The target, a bacterial heavy-metal-associated domain-containing protein, had the sequence: MKKNLLILILFFSSVFSQDSNLEVEKDQLVVEVSGMVCAMCAFGIQEGLSELSFLNEKAYKDDGINIDLDTQMIYIPIDLSKKIDEWEAIQIINDAGYDTVAIYTNFDGNKIEKKTIPKLVG

The starting binder, a 118-residue nanobody, had the sequence: QVQLVESGGGLVQPGGSLRLSCAASGFTFTKAFFNWYRQVPGQGLEWVTSIGRRGKTLYADSVKGRFTVSRDNPKSTVSLQMNSLKPEDTGVYYCMAAEFGRGFIEHWGQGTQVTVSS

This is the structural model for those sequences.
């Protein structure tokens, strides 16, 4: 059992090892974008997202909205006591001129959920 | 109707200081974040600094520690305090306002000349 499981894990790890080491906290909304290539671009998106109705204001004040330009990931601190409207974040990013590729959540704390976002047709 | 007017440029010696001002009208000032760009002779347009609606700032490495951006919402003005000026800071400085809405709406001023020379 363990010997076969190790082989399967190594095989699956080899096949799926190209996945990022993405960590998604229970109180995070993680958004994958495309076209975000500069610090000023990231600043503009952060300015838009700072107005989210479900933003965790304390976490935002303490740590801001983290953006990883290399992975094209935006890490949004959210307030779980509020209605989490993922579409609100997508619209802000699209209004800033960038495509949203996927959204990642971990609301149960046990599993990262990925939602692939279709390209908006205006 | 929408207008951004830069002022405060001039000739200064290396090591000197200037304070630029950007007066805004014709849009809701508090809904915009502001940027300073400069056109350096013989080079393209270079981003200098940004200031957000809540006062968060970001600076280019070449000016960090020497330049300070601020905004005065009641007066609808943005200021750029430039200290320890160097000849390579010479250029035309532009104020740019980005409004949030459906896509960014960018408004540009006409620029103010800064010359750092002995």
């Amino acid at each position: 059992m363990k010997k076969n499981l190790l082989i399967l894990i190594l095989f699956f790890s080899s096949v799926f090892s190209q996945d990022s080491n993405l960590e998604v906290e229970k109180d995070q909304l993680v958004v994958e974008v495309s076209g975000m290539v500069c610090a000023m671009c990231a600043f503009g998106i952060q300015e838009g997202l700072s107005e989210l109705s479900f933003l965790n204001e304390k976490a935002y004040k303490d740590d801001g909205i983290n953006i990883d330009l290399d992975t094209q990931m935006i890490y949004i601190p959210i307030d779980l006591s509020k209605k989490i409207d993922e579409w609100e974040a997508i619209q802000i990013i699209n209004d800033a001129g960038y495509d949203t590729v996927a959204i990642y959540t971990n609301f149960d704390g046990n599993k990262i959920e990925k939602k692939t976002i279709p390209k908006l047709v205006g | 109707q929408v207008q951004l007017v830069e002022s405060g440029g001039g000739l200064v010696q290396p090591g000197g200081s200037l304070r630029l001002s950007c007066a805004a009208s014709g849009f809701t000032f508090t809904k915009a974040f502001f940027n300073w760009y400069r056109q350096v002779p013989g080079q393209g347009l270079e981003w200098v600094t940004s200031i957000g609606r809540r006062g968060k700032t970001l600076y280019a490495d070449s000016v960090k520690g020497r330049f300070t951006v601020s905004r005065d919402n009641p007066k609808s003005t943005v200021s750029l305090q430039m200290n320890s000026l160097k000849p390579e800071d010479t250029g035309v400085y532009y104020c740019m306002a980005a409004e949030f809405g459906r896509g960014f709406i960018e408004h540009w001023g006409q620029g103010t000349q800064v010359t750092v020379s002995s």

Residues are numbered sequentially along each chain, not by an antibody scheme. The site was mostly helical, spanning target A39 to E51 and E88 to G97. Binder F33, in CDR1, lay against target F43, G44 and E47, and framework W47 against target M40. CDR2 covered target F43 and formed salt bridges to nearby glutamates, while CDR3 reached target D95 and A96. All structures and outcomes here are computed predictions, untested in the laboratory. The starting design was the first reference, the best design so far, on which each variant was built.

The first variant changed F to E at position 100 and F to R at position 104, both in CDR3, and scored below the reference. F100 had rested on target E47 and G48, and F104 on target G44 and A96. No reliable binding pose emerged. A glutamate beside target E47 may have been repelled, but the two changes could not be separated.

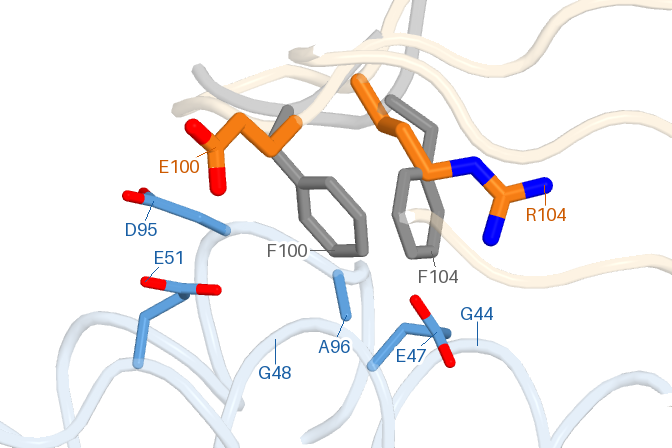
Positions 100 (F to E) and 104 (F to R), laid onto the earlier pose near target G44, E47, G48 and A96, with old side chains gray, new ones orange and target residues blue. Here and below, any dashes link polar atoms that lie close in one sampled model; only those that persist from model to model count as bonds in the text.

Changing K to R at position 56, in CDR2, and F to Y at position 100 gave a variant that scored above the reference. K56 had only packed against target F43; arginine also hydrogen-bonded to target Q46 and formed a salt bridge with E47. Y100 lay on target G44 and A96 and hydrogen-bonded to the backbone of G44 and G48. Both changes plausibly added polar bonds while preserving packing, although binder R53 lost its salt bridge to target E47. This variant became the reference.

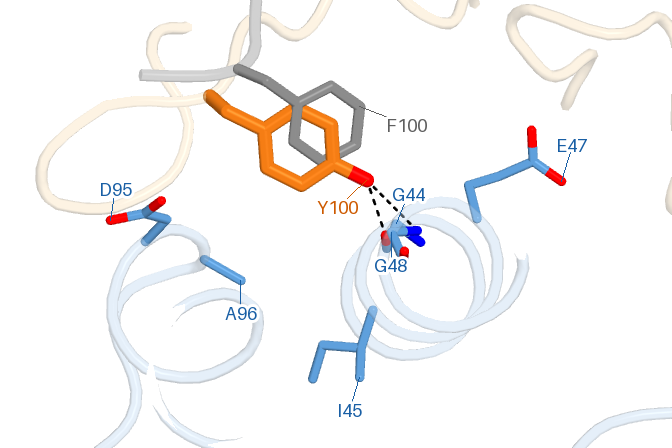
F to Y at position 100 near target G44, G48 and A96, with the old binder laid onto the new pose.

With G to N at position 52 and R to Q at position 54, both in CDR2, the design scored far below the reference. G52 had grazed target F43 and E47, and R54 had bonded to the backbone of target S50. The variant could not be placed with confidence, perhaps through crowding at 52 or loss of that bond.

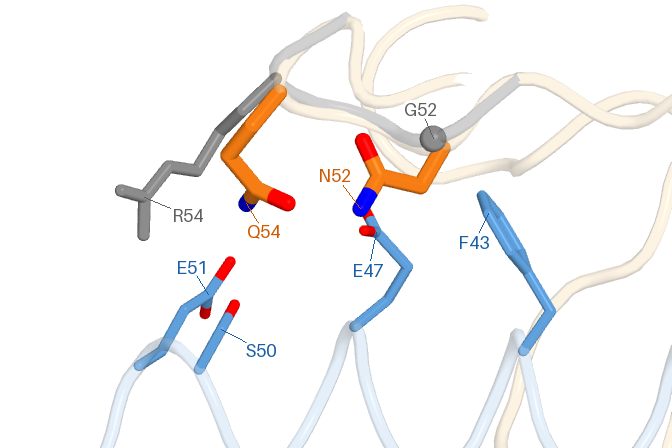
Positions 52 (G to N) and 54 (R to Q), laid onto the earlier pose near target F43, E47 and S50.

The next variant, I to R at position 51 in CDR2 and R to Y at position 56, scored far below the reference and had no dependable pose. I51 had scarcely met target F43. Tyrosine could not reproduce the salt bridge from R56 to target E47, and a charge at 51 may have disturbed the nanobody's own packing.

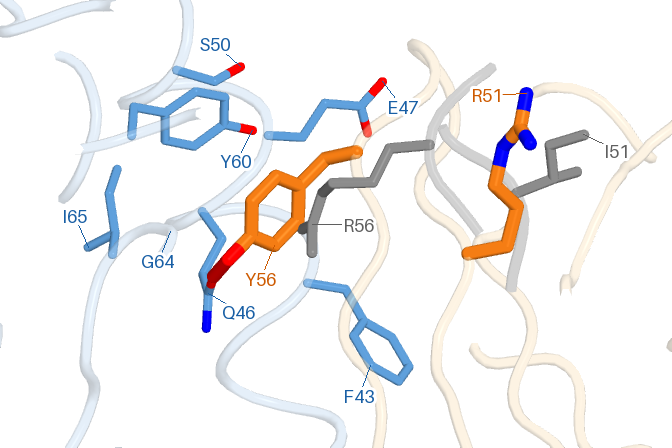
Positions 51 (I to R) and 56 (R to Y) near target F43, Q46 and E47.

Pairing G to T at position 52 with R to F at position 102, in CDR3, scored far below the reference. Both original residues had made only light contact, G52 with target F43 and E47, and R102 with target D95. No credible pose remained; possibly the loop needed glycine's small size or flexibility.

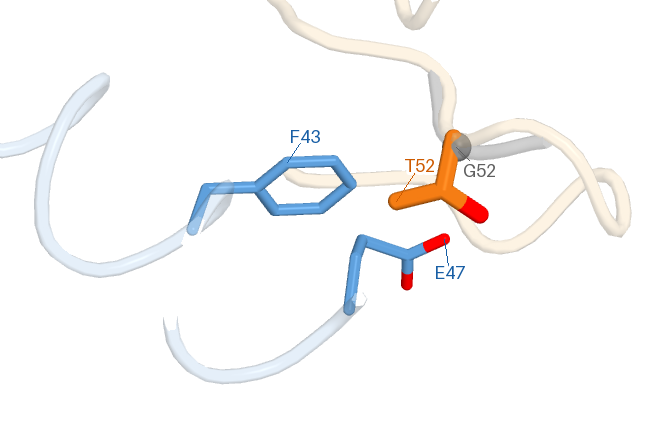
G to T at position 52, laid onto the earlier pose beside target F43 and E47.

A variant with I to V at position 51 and Y to H at position 100 scored below the reference. Valine, like isoleucine, just brushed target F43. The smaller histidine ring lost the tyrosine's packing and its bonds to the backbone of target G44 and G48, making it the likelier cause.

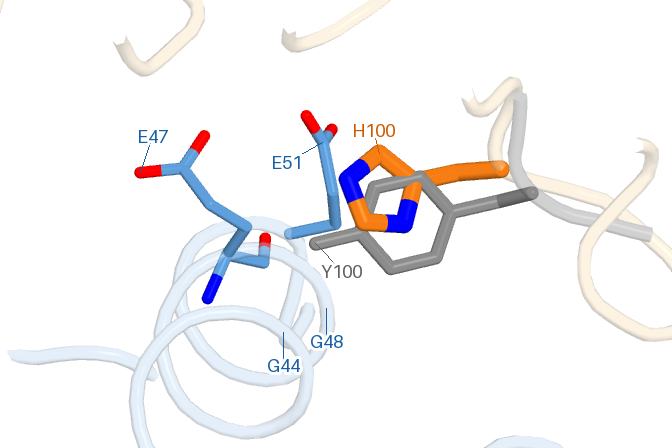
Y to H at position 100 near target G44, G48 and E51, with the old binder laid onto the new pose.

After T to H at position 57, in CDR2, and F to Q at position 104, the design scored below the reference. Position 57 stayed at the fringe of target F43. F104 had covered target M40, C41, G44 and A96, whereas glutamine only skimmed D95 and A96, apparently giving up nonpolar contact without a bond in return.

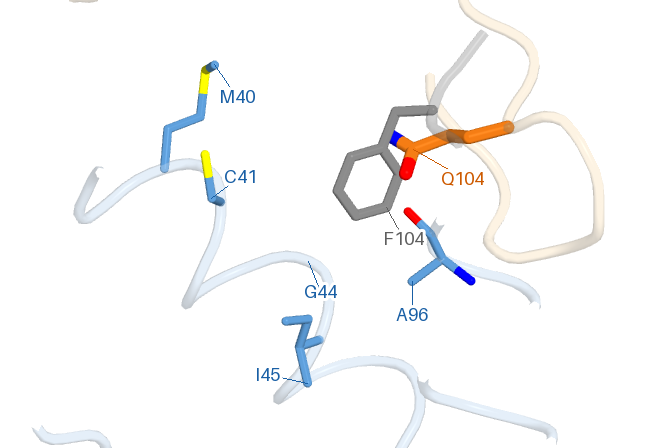
F to Q at position 104 near target M40, C41, G44 and A96.

The combination of R to K at position 53, in CDR2, and F to R at position 104 scored above the reference. K53 kept the backbone bond to target E47 and the salt bridge to E51, and added hydrogen bonds to target S50 and the E47 backbone. R104 left the nonpolar patch and bonded to the backbone of target D95 and A96, where exposed carbonyls near a helix end should suit arginine. Y100 lost its bonds to the target backbone, but both changes were carried forward. This result also suggested that E100 had been the greater liability in the first variant.

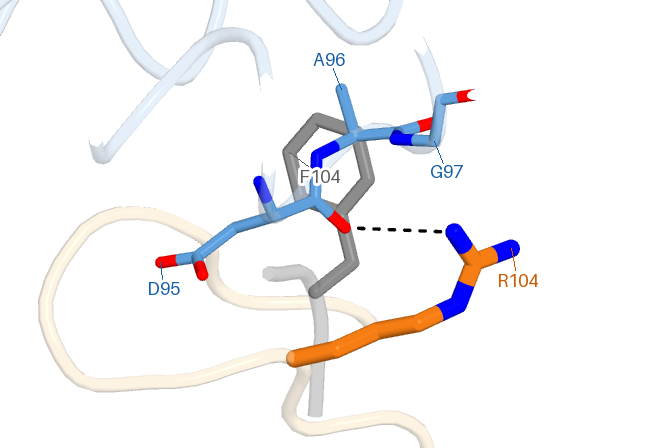
F to R at position 104 beside target D95, A96 and G97, with the old binder laid onto the new pose.

Next came T to F at position 57 and R to Y at position 104, which scored far below the new reference. Position 57 still hardly touched target F43. Tyrosine lost the arginine's bonds to target D95 and A96, and binder Y100 and G101 also lost contacts with D95, suggesting that R104 helped seat the loop.

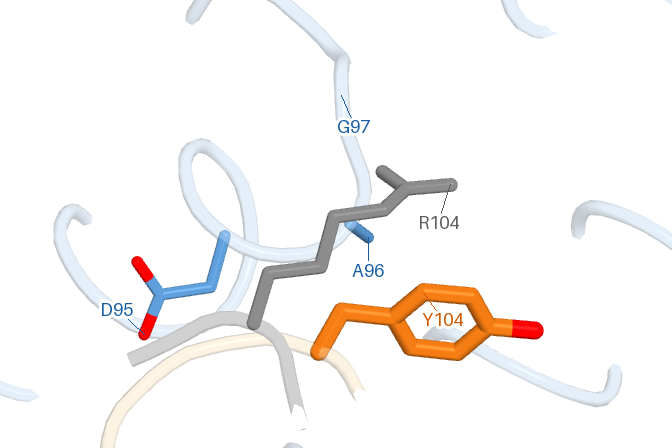
R to Y at position 104 beside target D95, A96 and G97.

Changing R to K at position 56 and G to P at position 103, in CDR3, left the design scoring far below the reference. Lysine retained none of the arginine's bonds to target F43, Q46 and E47. Proline, which has no backbone NH, lost the bond from G103 to target D95, and binder positions 101 and 102 lost theirs too. Either loss could have been costly.

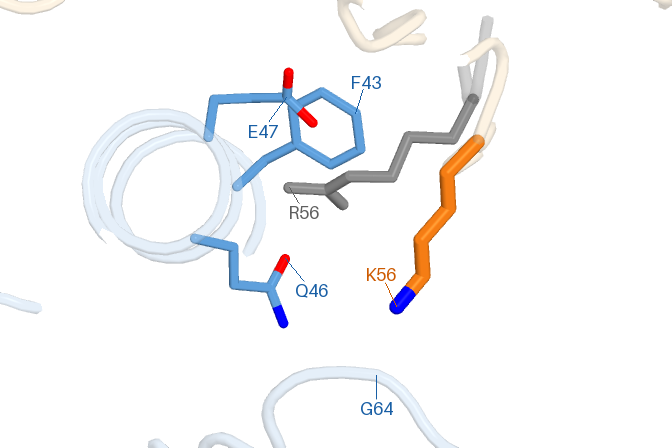
R to K at position 56 near target F43, Q46 and E47.

The variant carrying G to F at position 52 and G to N at position 103 scored far below the reference, with no trustworthy pose. Added bulk may have crowded target F43 and E47 at position 52, or strained the backbone that bonded to target D95 at 103.

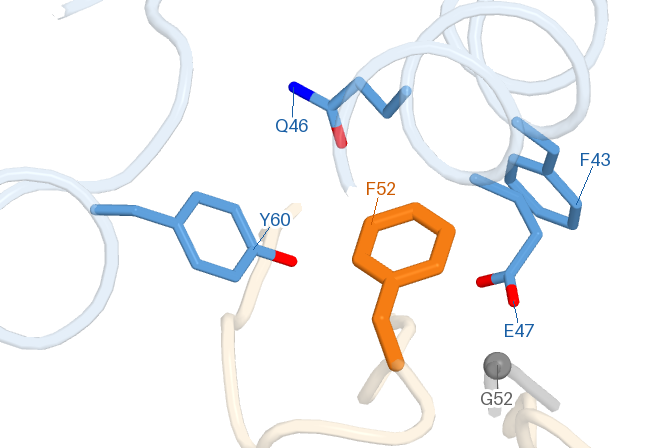
G to F at position 52 near target F43, Q46 and E47.

With G to I at position 52 and R to Q at position 102, the design scored far below the reference and again could not be placed reliably. R102 had bonded to target D95 through its backbone, which glutamine could in principle also do, so suspicion fell more on position 52.

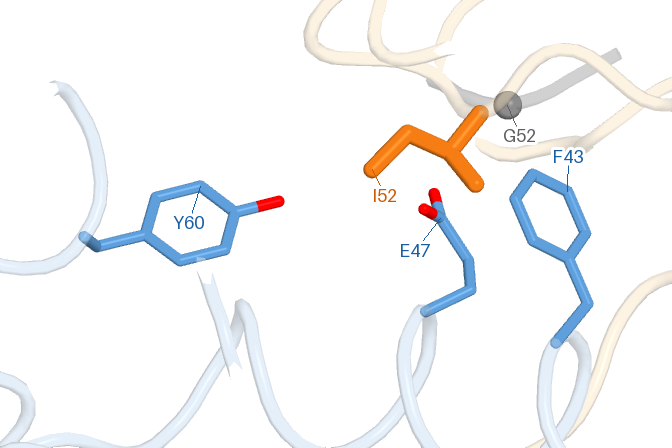
G to I at position 52 near target F43, E47 and Y60.

I to F at position 51, together with R to H at position 102, scored below the reference. F51 remained marginal to target F43, and H102 kept the backbone bond to target D95. The contacts did not explain the decline.

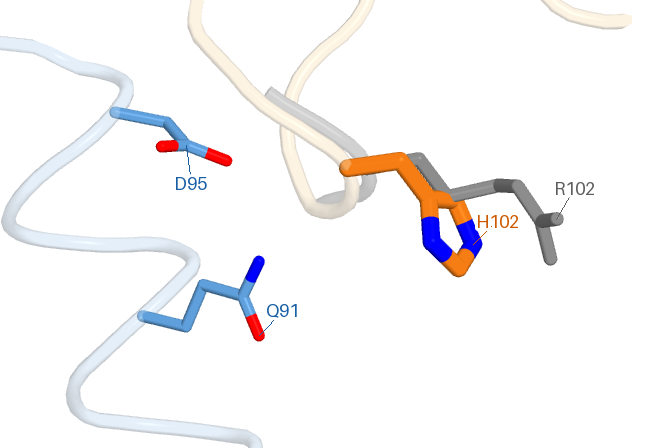
R to H at position 102 near target Q91 and D95.

A further variant changed E to R at position 99 and G to Y at position 101, both in CDR3, and scored above the reference. E99 had made no stable contact; arginine formed a salt bridge with target E51, while binder K53 shifted its own from E51 to E47. G101 had offered a backbone bond to target D95, whereas tyrosine packed on target E51 and I92 and hydrogen-bonded to E88. Better charge matching and wider coverage probably both helped, and this variant became the reference.

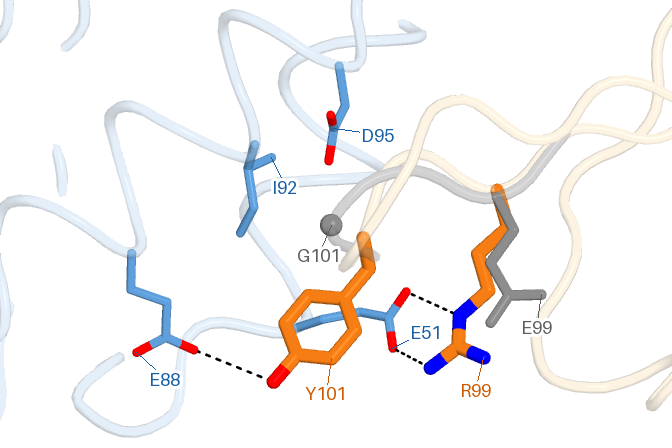
Positions 99 (E to R) and 101 (G to Y) near target E51, E88 and I92.

Combining G to N at position 52 with R to K at position 99 scored far below the reference. The binder adopted a different pose, in which N52 hydrogen-bonded to target S50 and E51, while K99 lacked the arginine's salt bridge to E51. The new bonds may thus have reflected displacement rather than a better fit.

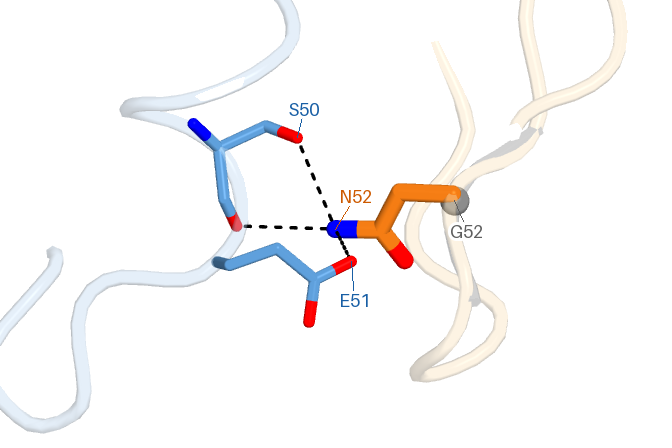
G to N at position 52 beside target S50 and E51, with the old binder laid onto the new pose.

When F to L at position 33 accompanied Y to L at position 100, the design scored far below the reference. L33 kept contact with target E47 but lost F43 and G44; L100 kept target A96 but lost G44 and D95. Binder R99 also lost its salt bridge. Broad rings seemed to cover the helix surface at target G44 better than leucine did.

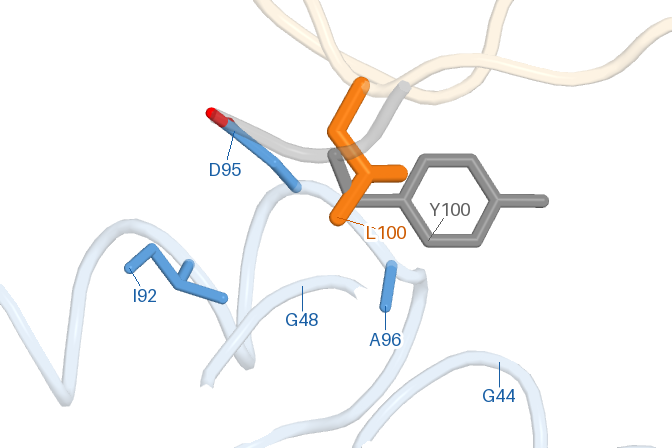
Y to L at position 100 near target G44, D95 and A96.

Another variant, F to L at position 33 and R to K at position 54, scored far below the reference and yielded no convincing pose. R54 had no persistent target contact by this stage, so losing the F33 ring from target F43 and G44 was the more probable cause.

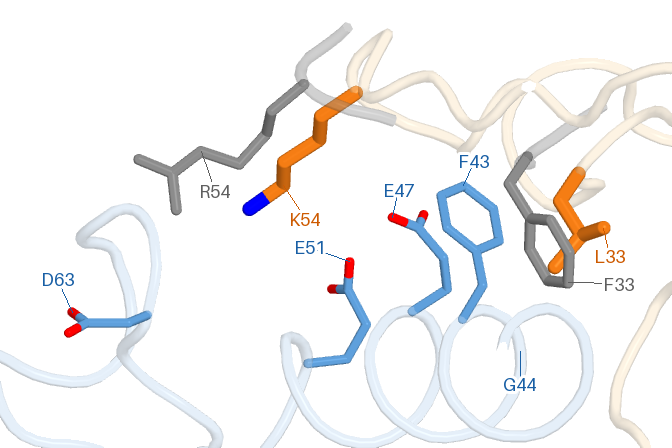
Positions 33 (F to L) and 54 (R to K) near target F43, G44 and E47.

Changing Y to T at position 100 and G to Q at position 103 scored far below the reference. Threonine only grazed the surface around target G44 and D95 that tyrosine had covered, and both Q103 and binder R102 lost their backbone bonds to D95. Together the changes appeared to loosen CDR3.

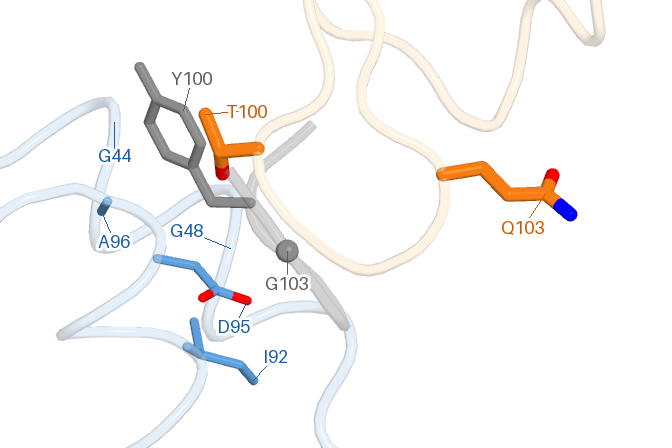
Positions 100 (Y to T) and 103 (G to Q) near target G44, D95 and A96.

The best design overall was the reference carrying K53, R56, R99, Y100, Y101 and R104. It scored far above the starting design and had a confidently predicted interface.

Its sequence was: QVQLVESGGGLVQPGGSLRLSCAASGFTFTKAFFNWYRQVPGQGLEWVTSIGKRGRTLYADSVKGRFTVSRDNPKSTVSLQMNSLKPEDTGVYYCMAARYYRGRIEHWGQGTQVTVSS

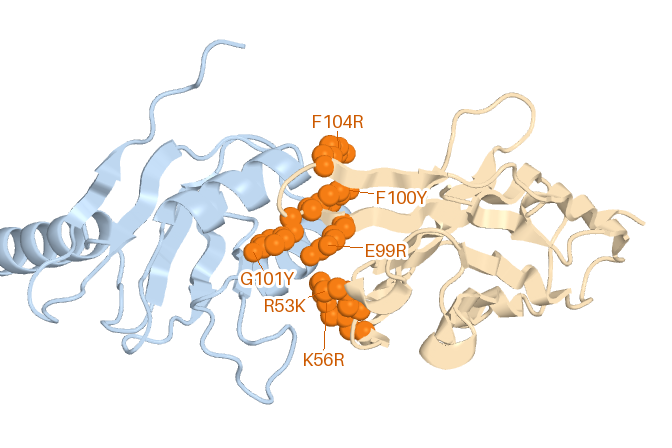
The whole final complex, with the target pale blue, the binder pale orange and side chains differing from the start as orange spheres.

For this target, the predictions favored aromatic cover of the helical surface, bordered by basic residues. Binder F33 and Y100 lay over target G44, Y101 reached target I92 and E88, and binder W47, S50 and L58, never varied, packed on target M40, F43 and A39. Binder K53 and R56 paired with target E47, R99 with target E51, and R104 with the backbone of target D95 and A96, while the binder backbone at 102 and 103 held D95. Because changes came in pairs, individual contributions remained inferences. With that caution, the predictions favored keeping glycine at binder positions 52 and 103, and avoiding leucine at 33, smaller or acidic side chains at 100, and lysine in place of arginine at 56 or 99.